# Fitting a minibinder to a strand edge of a transcriptional repressor

An exposed β-strand poses a double chemical problem. Its backbone needs hydrogen-bond partners in the proper register, while the nonpolar side chains around it need a cover that excludes water without crowding them. Here the strand belongs to a transcriptional repressor, and its partner is a 70-residue minibinder.

Target sequence: METTAGPHAEPDWPTQLRAHALRVTRPRTQVLGAVREHPHASADEVHRAVRVGLPEISLQSVYVVLADLERHGLIRRIDVPASPARYETRTGDNHHHAQCVRCHRIVDVDCVVGSAPCLAPGSATGMTVLSADVLFRVICADCRENGPDSTTRAPLHVSTKE

Starting binder sequence: SGLEVLSVERDYRRKIARVKLRAARNEIEREDFREIYRFVGRNLRYFRRVEVEAYFGGPMIMFLVIRLAN

The two are predicted to dock like this:
Amino acid sequence: METTAGPHAEPDWPTQLRAHALRVTRPRTQVLGAVREHPHASADEVHRAVRVGLPEISLQSVYVVLADLERHGLIRRIDVPASPARYETRTGDNHHHAQCVRCHRIVDVDCVVGSAPCLAPGSATGMTVLSADVLFRVICADCRENGPDSTTRAPLHVSTKE
Amino acid sequence: SGLEVLSVERDYRRKIARVKLRAARNEIEREDFREIYRFVGRNLRYFRRVEVEAYFGGPMIMFLVIRLAN
Repeated sequence: METTAGPHAEPDWPTQLRAHALRVTRPRTQVLGAVREHPHASADEVHRAVRVGLPEISLQSVYVVLADLERHGLIRRIDVPASPARYETRTGDNHHHAQCVRCHRIVDVDCVVGSAPCLAPGSATGMTVLSADVLFRVICADCRENGPDSTTRAPLHVSTKE
Repeated sequence: SGLEVLSVERDYRRKIARVKLRAARNEIEREDFREIYRFVGRNLRYFRRVEVEAYFGGPMIMFLVIRLAN
């Protein structure tokens, strides 16, 4: 009988931390596990999840751990205007995010060109771009069906044509 | 030339610029990104972080955060 716990189990976080030049600590492994289990979680949500195993950990410590993990490339921070930042362990590929303005759910949107960054600045910009992160604000299908005027709302459509 | 600049806010202390744009189309295209990068390169390359909020003809709003080496 096939199980879901085998080769798809949680990554070896100690090995990942060392590979990214970070000492292994329990707060770091617990935060990584929480972010993996709860994609697009805020720092508050990560803190709640980590407190199950580390009851005395402060929210401030979680912010410090998240910042260190992001700086060393183990997690990605998703900036959401007028809202707490979100986090994910999915790194190293080209994808974007869409957030529903009604229910606030975030979904991944893959970049059709497949190169990183998907939003290449062109050769003559006079800039050195470190990153370009995109968030689309939309109305998801569920909220469109349940909205006050569902017949006039356009379907979620995200396109990066070339 | 499909994008209209609605506003530009500059925070020189934090080196953050905030740009609001409007497009007539319901969908974003690669030329829109190129136009945004040209605008930023001509007008805002001094800043460390440029936050772009673009309103399309449908209900879509695009938030783009560009981090620059400055």

Every structure and binding effect here comes from computation, not measurement.

In the starting model, binder strand 4 and the loop after it pair with the target backbone between T128 and R137. Binder helix 1 lies alongside, against target L119 and M127. Each candidate makes one or more swaps in the best design so far. Target residues are always marked as such; all others are the binder's.

## 1. E27T, Y37F and V40I

What happens when loop swap E27T joins Y37F and V40I in helix 1?

Result: Predicted binding is about the same, and the starting design stays. Without its hydroxyl, F37 cannot hydrogen-bond to the backbone of target L119, and the ring moves to target M127. I40 keeps valine's contact with that methionine, while T27 meets target H157. The losses and gains may be minor, or may cancel.

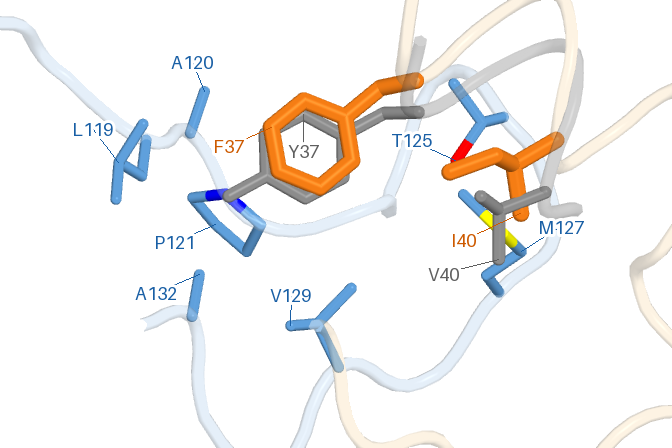
Y37F and V40I near target L119 and M127, with old side chains gray, new ones orange and target residues blue. Here and below, any dashes link polar atoms that lie close in one sampled model; the text counts only contacts that most of the models share.

## 2. F33M, Y37F and R49D

How does the binder fare with F33M and Y37F in helix 1, plus R49D in strand 3?

Result: It ties with the starting design in silico and is set aside. M33 gives up phenylalanine's contact with target L119, F37 again shifts to target M127, and D49 loses the salt bridge to target D79. That bridge appears dispensable here.

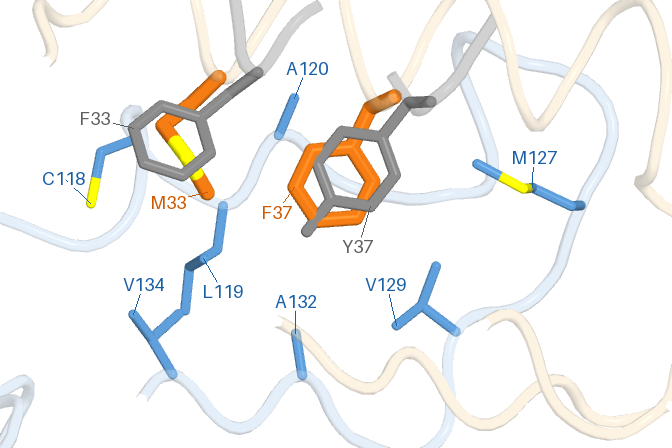
Y37F and F33M beside target L119, M127 and V134.

## 3. R34M and A69E

What comes of R34M in helix 1 and A69E in the terminal loop?

Result: Little change in binding is expected, and neither swap is kept. R34 has no lasting partner, and M34 only grazes target C118 and A120. E69 preserves alanine's backbone hydrogen bond to target T128 and its packing against target T128 and L130.

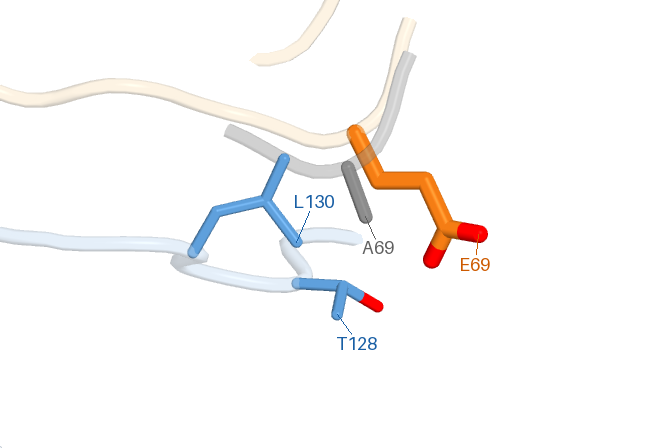
A69E next to target T128 and L130.

## 4. E27R, R34Y and M60F

Do loop swap E27R, helix swap R34Y and strand 4 swap M60F make a difference?

Result: The candidate is predicted to bind about equally well, so the starting design remains. R27 finds no stable partner, and Y34 merely brushes target A120. Position 60 leaves target F136 for target V138 and L156, plausibly an even trade between nonpolar surfaces.

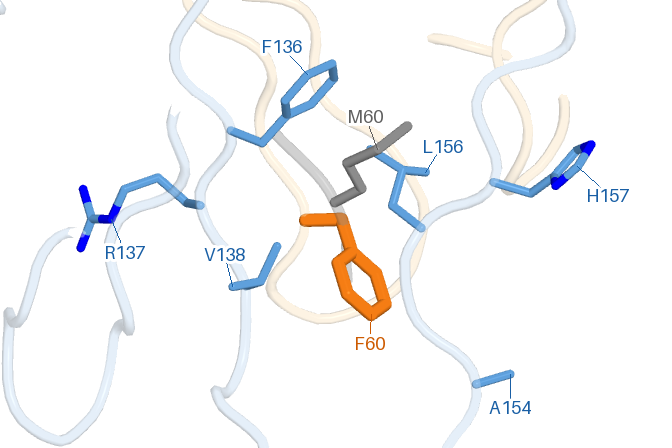
M60F among target F136, V138 and L156.

## 5. E27P, A54T and L64M

What follows from E27P in a loop, A54T in strand 3 and L64M in strand 4?

Result: This candidate outperforms the start in silico and becomes the best design so far. Position 64 moves from target A132 to target V134, and F33 gains target A116 and P117, although Y37 and R45 lose some packing. Flexible methionine may fit this surface better than branched leucine. P27 and T54 make no sustained target contact but could influence the fold, so the credit cannot be divided.

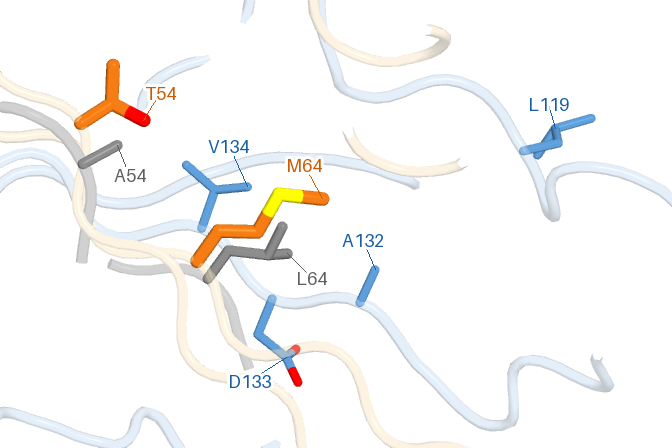
L64M and A54T, shown with target A132, D133 and V134.

## 6. R45K

Does it matter if R45K exchanges one positive loop residue for another?

Result: The swap is predicted to stabilize the complex greatly and is carried forward. Arginine only skims target G126 and M127, whereas lysine rests against the methionine; elsewhere, M60 gains target P81. Lysine's slimmer tip may let its hydrocarbon chain settle closer, though such modest changes hardly explain so large a gain.

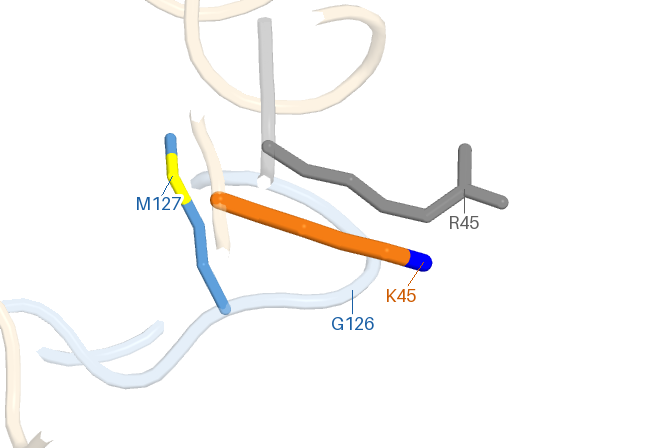
R45K beside target G126 and M127.

## 7. V40E and L68Y

How does the design respond to V40E in helix 1 and L68Y in strand 4?

Result: It is predicted to bind far worse, and the swaps are dropped. Beforehand, V40 and L68 both cover target M127, with L68 also reaching target V129. The variant cannot be placed reliably, so its contacts are unknown. A charge and a bulky polar ring probably suit this oily patch poorly, but either could be responsible.

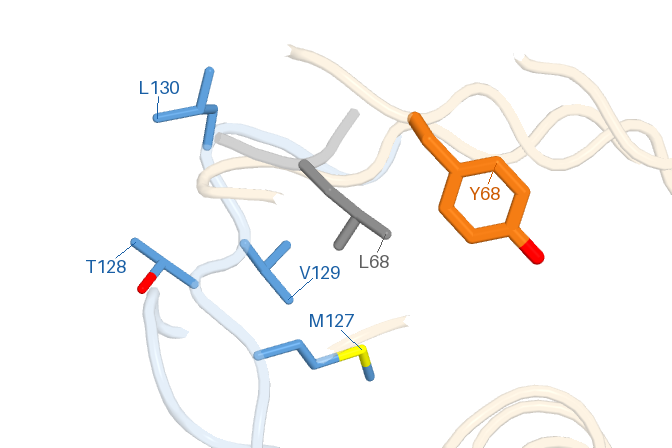
L68Y near target M127 and V129, with the variant overlaid on the earlier design's pose.

## 8. A69R

What does A69R do in the terminal loop?

Result: It is expected to hurt binding badly and is not kept. R69 retains the backbone hydrogen bond to target T128 and contact with target L130, but no longer nestles against the threonine. K45, M60 and F63 also lose packing. Since glutamate is tolerated in candidate 3, arginine's positive charge or greater length is a likelier cause than simply outgrowing alanine.

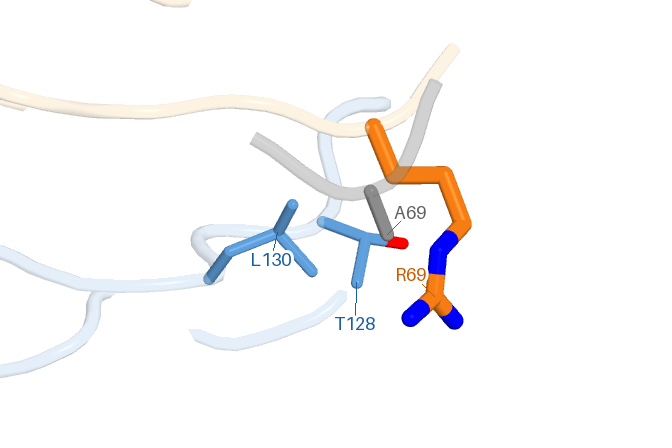
A69R alongside target T128 and L130.

## 9. V40L, G41W and I61W

What is the effect of V40L and G41W in helix 1, with I61W in strand 4?

Result: The candidate underperforms by a wide margin in silico and is discarded. L40 still meets target M127, W41 presses on target G126 and M127, and W61 adds target P81 and R137 packing while keeping its backbone bond. However, M60 leaves target P81, and R67 loses a hydrogen bond to target S131. The added bulk may displace neighbours that already fit.

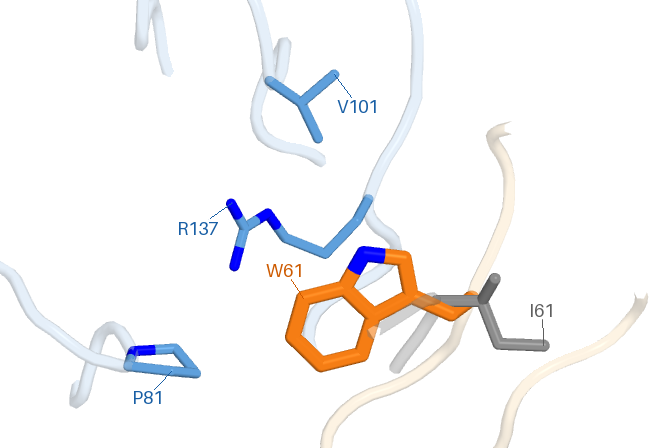
I61W with target P81, V101 and R137.

## 10. F33Y, G41F and L68N

Where do helix swaps F33Y and G41F lead when combined with L68N in strand 4?

Result: Predicted binding is much worse, so none is retained. Position 33 abandons target P117 and F136 for target V112. F41 reaches target M127 and V129, while polar N68 loses leucine's hold on that valine. Added polarity at nonpolar sites and crowding at the former glycine are both possible causes.

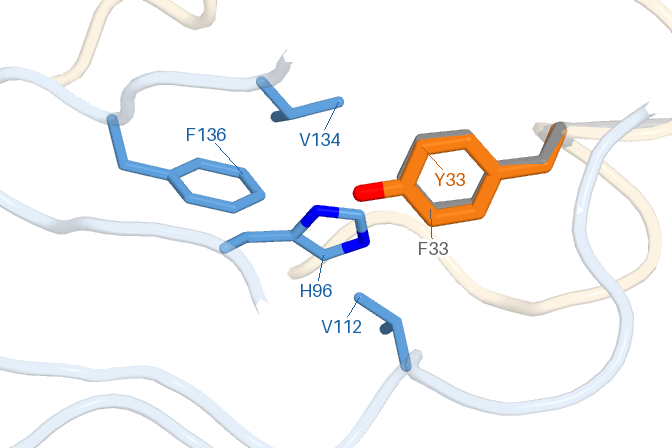
F33Y near target V112 and F136, with the old binder overlaid on the new pose.

## 11. R30D, F33D and R67L

What if helix 1 takes R30D and F33D, and strand 4 takes R67L?

Result: These swaps are predicted to destabilize the complex severely and are rejected. D30 loses a faint contact with target G114. D33 hydrogen-bonds to the backbone of target A116 but forfeits the ring's packing against target P117 and F136. L67 keeps the strand pairing, yet cannot form arginine's salt bridges to target D79 and D133 or its additional hydrogen bond to target S131. The losses at either 33 or 67 could be costly.

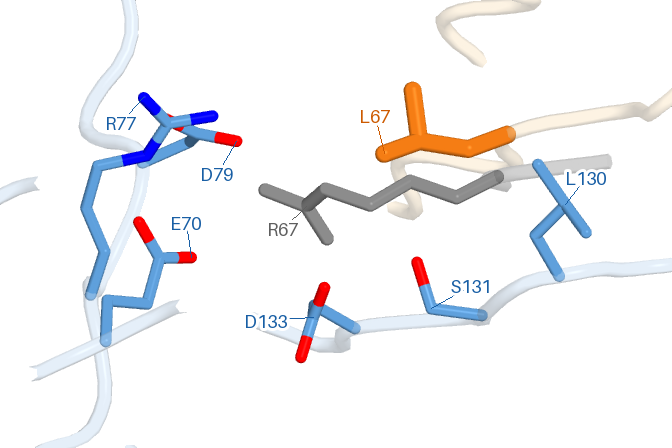
R67L among target D79, S131 and D133.

## 12. R30F, F33D and V40S

How do R30F, F33D and V40S, all in helix 1, play out?

Result: The candidate falls far behind in silico and goes no further. No trustworthy arrangement of the complex emerges. Previously, F33 lies against target P117 and F136, and V40 against target M127. Small polar replacements would plausibly weaken both patches, while the part played by F30 is unknown.

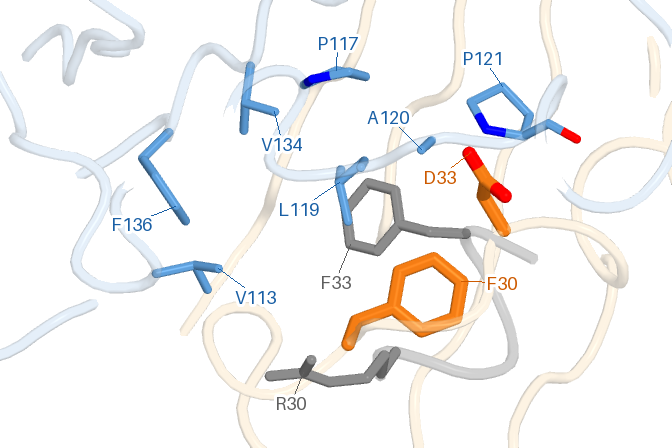
F33D and R30F, shown with target V113, P117 and F136.

## 13. Y37M and F63W

What do Y37M in helix 1 and F63W in strand 4 bring?

Result: The pair is predicted to bind worse and is left out. M37 keeps target L119 and M127, exchanging target A124 for V129. W63 holds its backbone bond and its contacts with target D79 and P81, and adds packing against target L135. Meanwhile K45 loses target M127 and M60 loses target P81, so local gains may come at a cost to the overall fit.

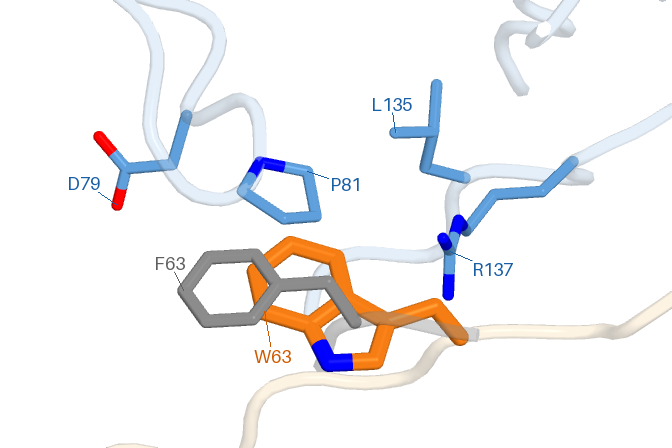
F63W beside target D79, P81 and L135.

## 14. F33V, I66M and A69Q

How does the binder take to F33V in helix 1, I66M in strand 4 and A69Q in the terminal loop?

Result: Together they are expected to hurt greatly and are not adopted. Q69 preserves alanine's contacts, and M66 touches the target as lightly as isoleucine does. V33 meets target L119 instead of target P117 and F136, while R67 ends up near the like-charged target R77. The missing ring and this repulsion are reasonable suspects, though neither is isolated.

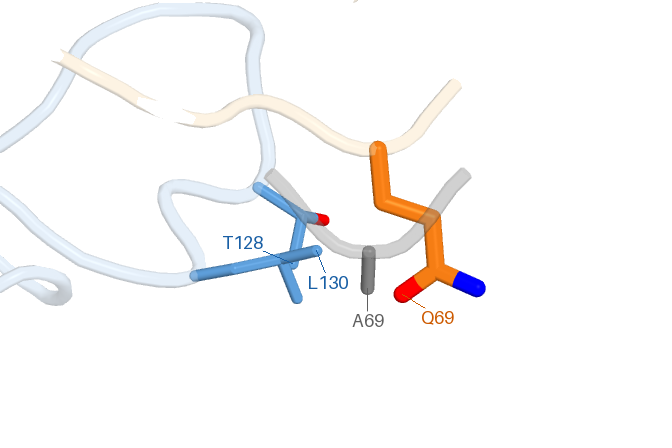
A69Q with target T128 and L130.

## 15. M64Y

What happens with M64Y alone, in the middle of strand 4?

Result: Tyrosine underperforms sharply in silico, so methionine stays. M64 contacts target V134, and Y64 extends this to target L119, A132 and D133. Touching more need not mean fitting better. Leucine and methionine are both accommodated here, which suggests that the rigid ring crowds the paired strands or that its hydroxyl is costly to bury.

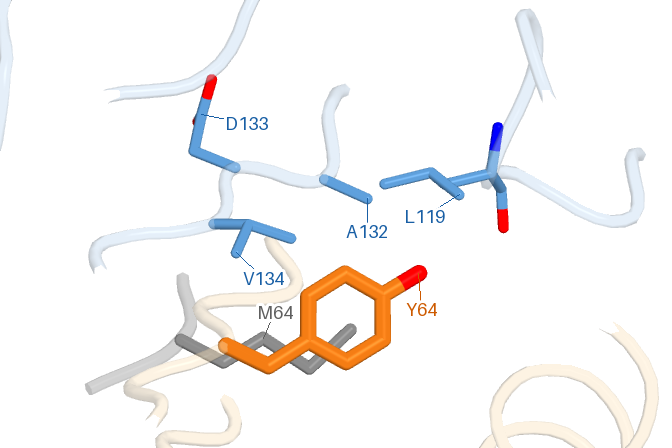
M64Y among target L119, A132, D133 and V134.

## 16. E4R, R38E and V40I

What results from E4R in strand 1, together with R38E and V40I in helix 1?

Result: Binding is predicted to be far weaker, and the swaps are abandoned. Positions 4 and 38 have no persistent target contact before or after, and I40 still meets target M127. Farther off, M60 leaves target P81 for V138, and F63 loses target D79. V40I is tolerated in candidate 1, so the charge reversals may act indirectly, but the contacts give no clear explanation.

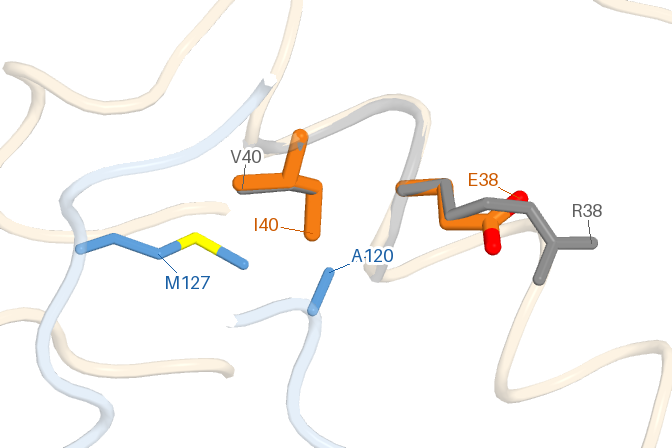
V40I and R38E near target A120 and M127, with the old binder overlaid on the new pose.

## 17. R30H and P59R

What changes with R30H in helix 1 and P59R in strand 4?

Result: The pair is expected to help, giving a new best design so far. R30 only brushes target G114, whereas H30 settles against target P117, and proline is a good partner for a flat ring. Position 59 has no regular target contact either way, though removing proline might favor the strand. Either swap could be responsible. K45 loses target M127, so that contact seems inessential.

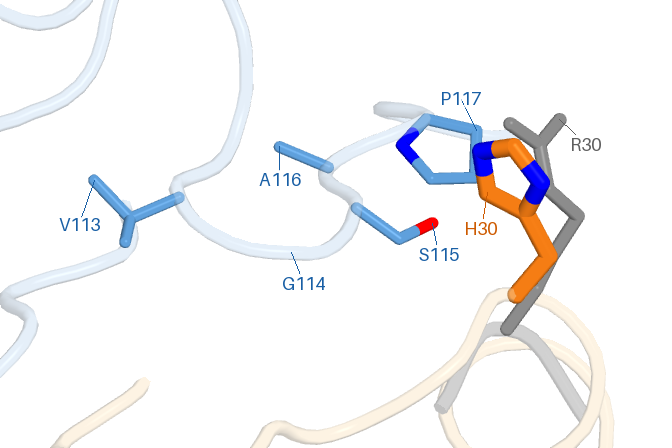
R30H beside target G114, A116 and P117.

## 18. Y37K

How does Y37K in helix 1 affect the complex?

Result: Predicted binding hardly moves, and tyrosine is retained. Y37 lies against target P121, M127 and A132, while K37 scarcely reaches the methionine, which V40 also releases. In return, F33 gains target V134 and M60 makes a backbone hydrogen bond to target R137. These gains may compensate, or the ring may contribute less than its contacts suggest.

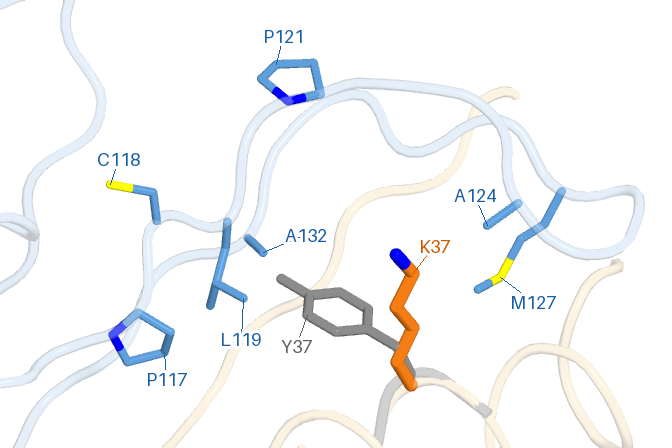
Y37K near target P121, M127 and A132.

## The resulting design

Candidate 17 is the overall best and is predicted to bind far better than the start, with a confidently modelled interface. It carries E27P, R30H, R45K, A54T, P59R and L64M.

Final binder sequence: SGLEVLSVERDYRRKIARVKLRAARNPIEHEDFREIYRFVGRNLKYFRRVEVETYFGGRMIMFMVIRLAN

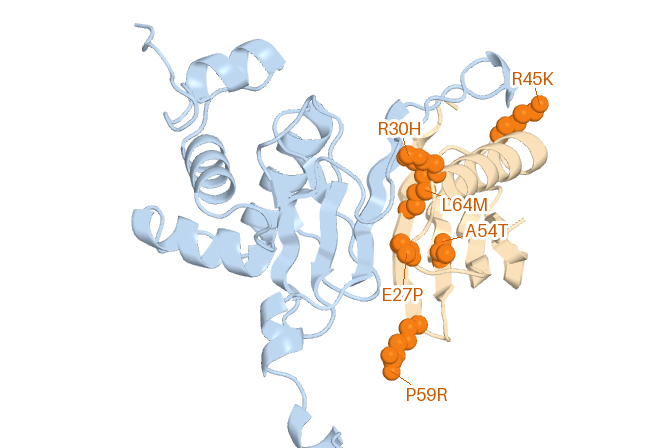
The whole final complex, with the target pale blue, the binder pale orange and side chains that differ from the start as orange spheres.

## What this target wants

The predictions favor a binder that pairs with the target's strand through the backbones of I61, F63, V65, R67 and A69, then covers the adjoining nonpolar surface. Flexible M62 and M64 suit target V134, while aliphatic V40, I66 and L68 suit the patch formed by target M127 and V129. Phenylalanine at 33 spans target P117 and F136, although an early combination tolerates methionine there.

Around this core, the predictions favor lysine over arginine at 45, the only gain traced to a single swap. They also support arginine at 67, facing target D79 and D133, and histidine at 30, though both are tested only alongside other swaps. Position 37 and the salt bridge from 49 appear more forgiving.

The clearest things to avoid are tyrosine at 64 and arginine at 69. Combined swaps also argue, less directly, against polar or charged residues at 33, 40 and 68 and large rings at 41. On this target, the predictions favor side chains that fit the existing strand pairing over those that simply touch more surface.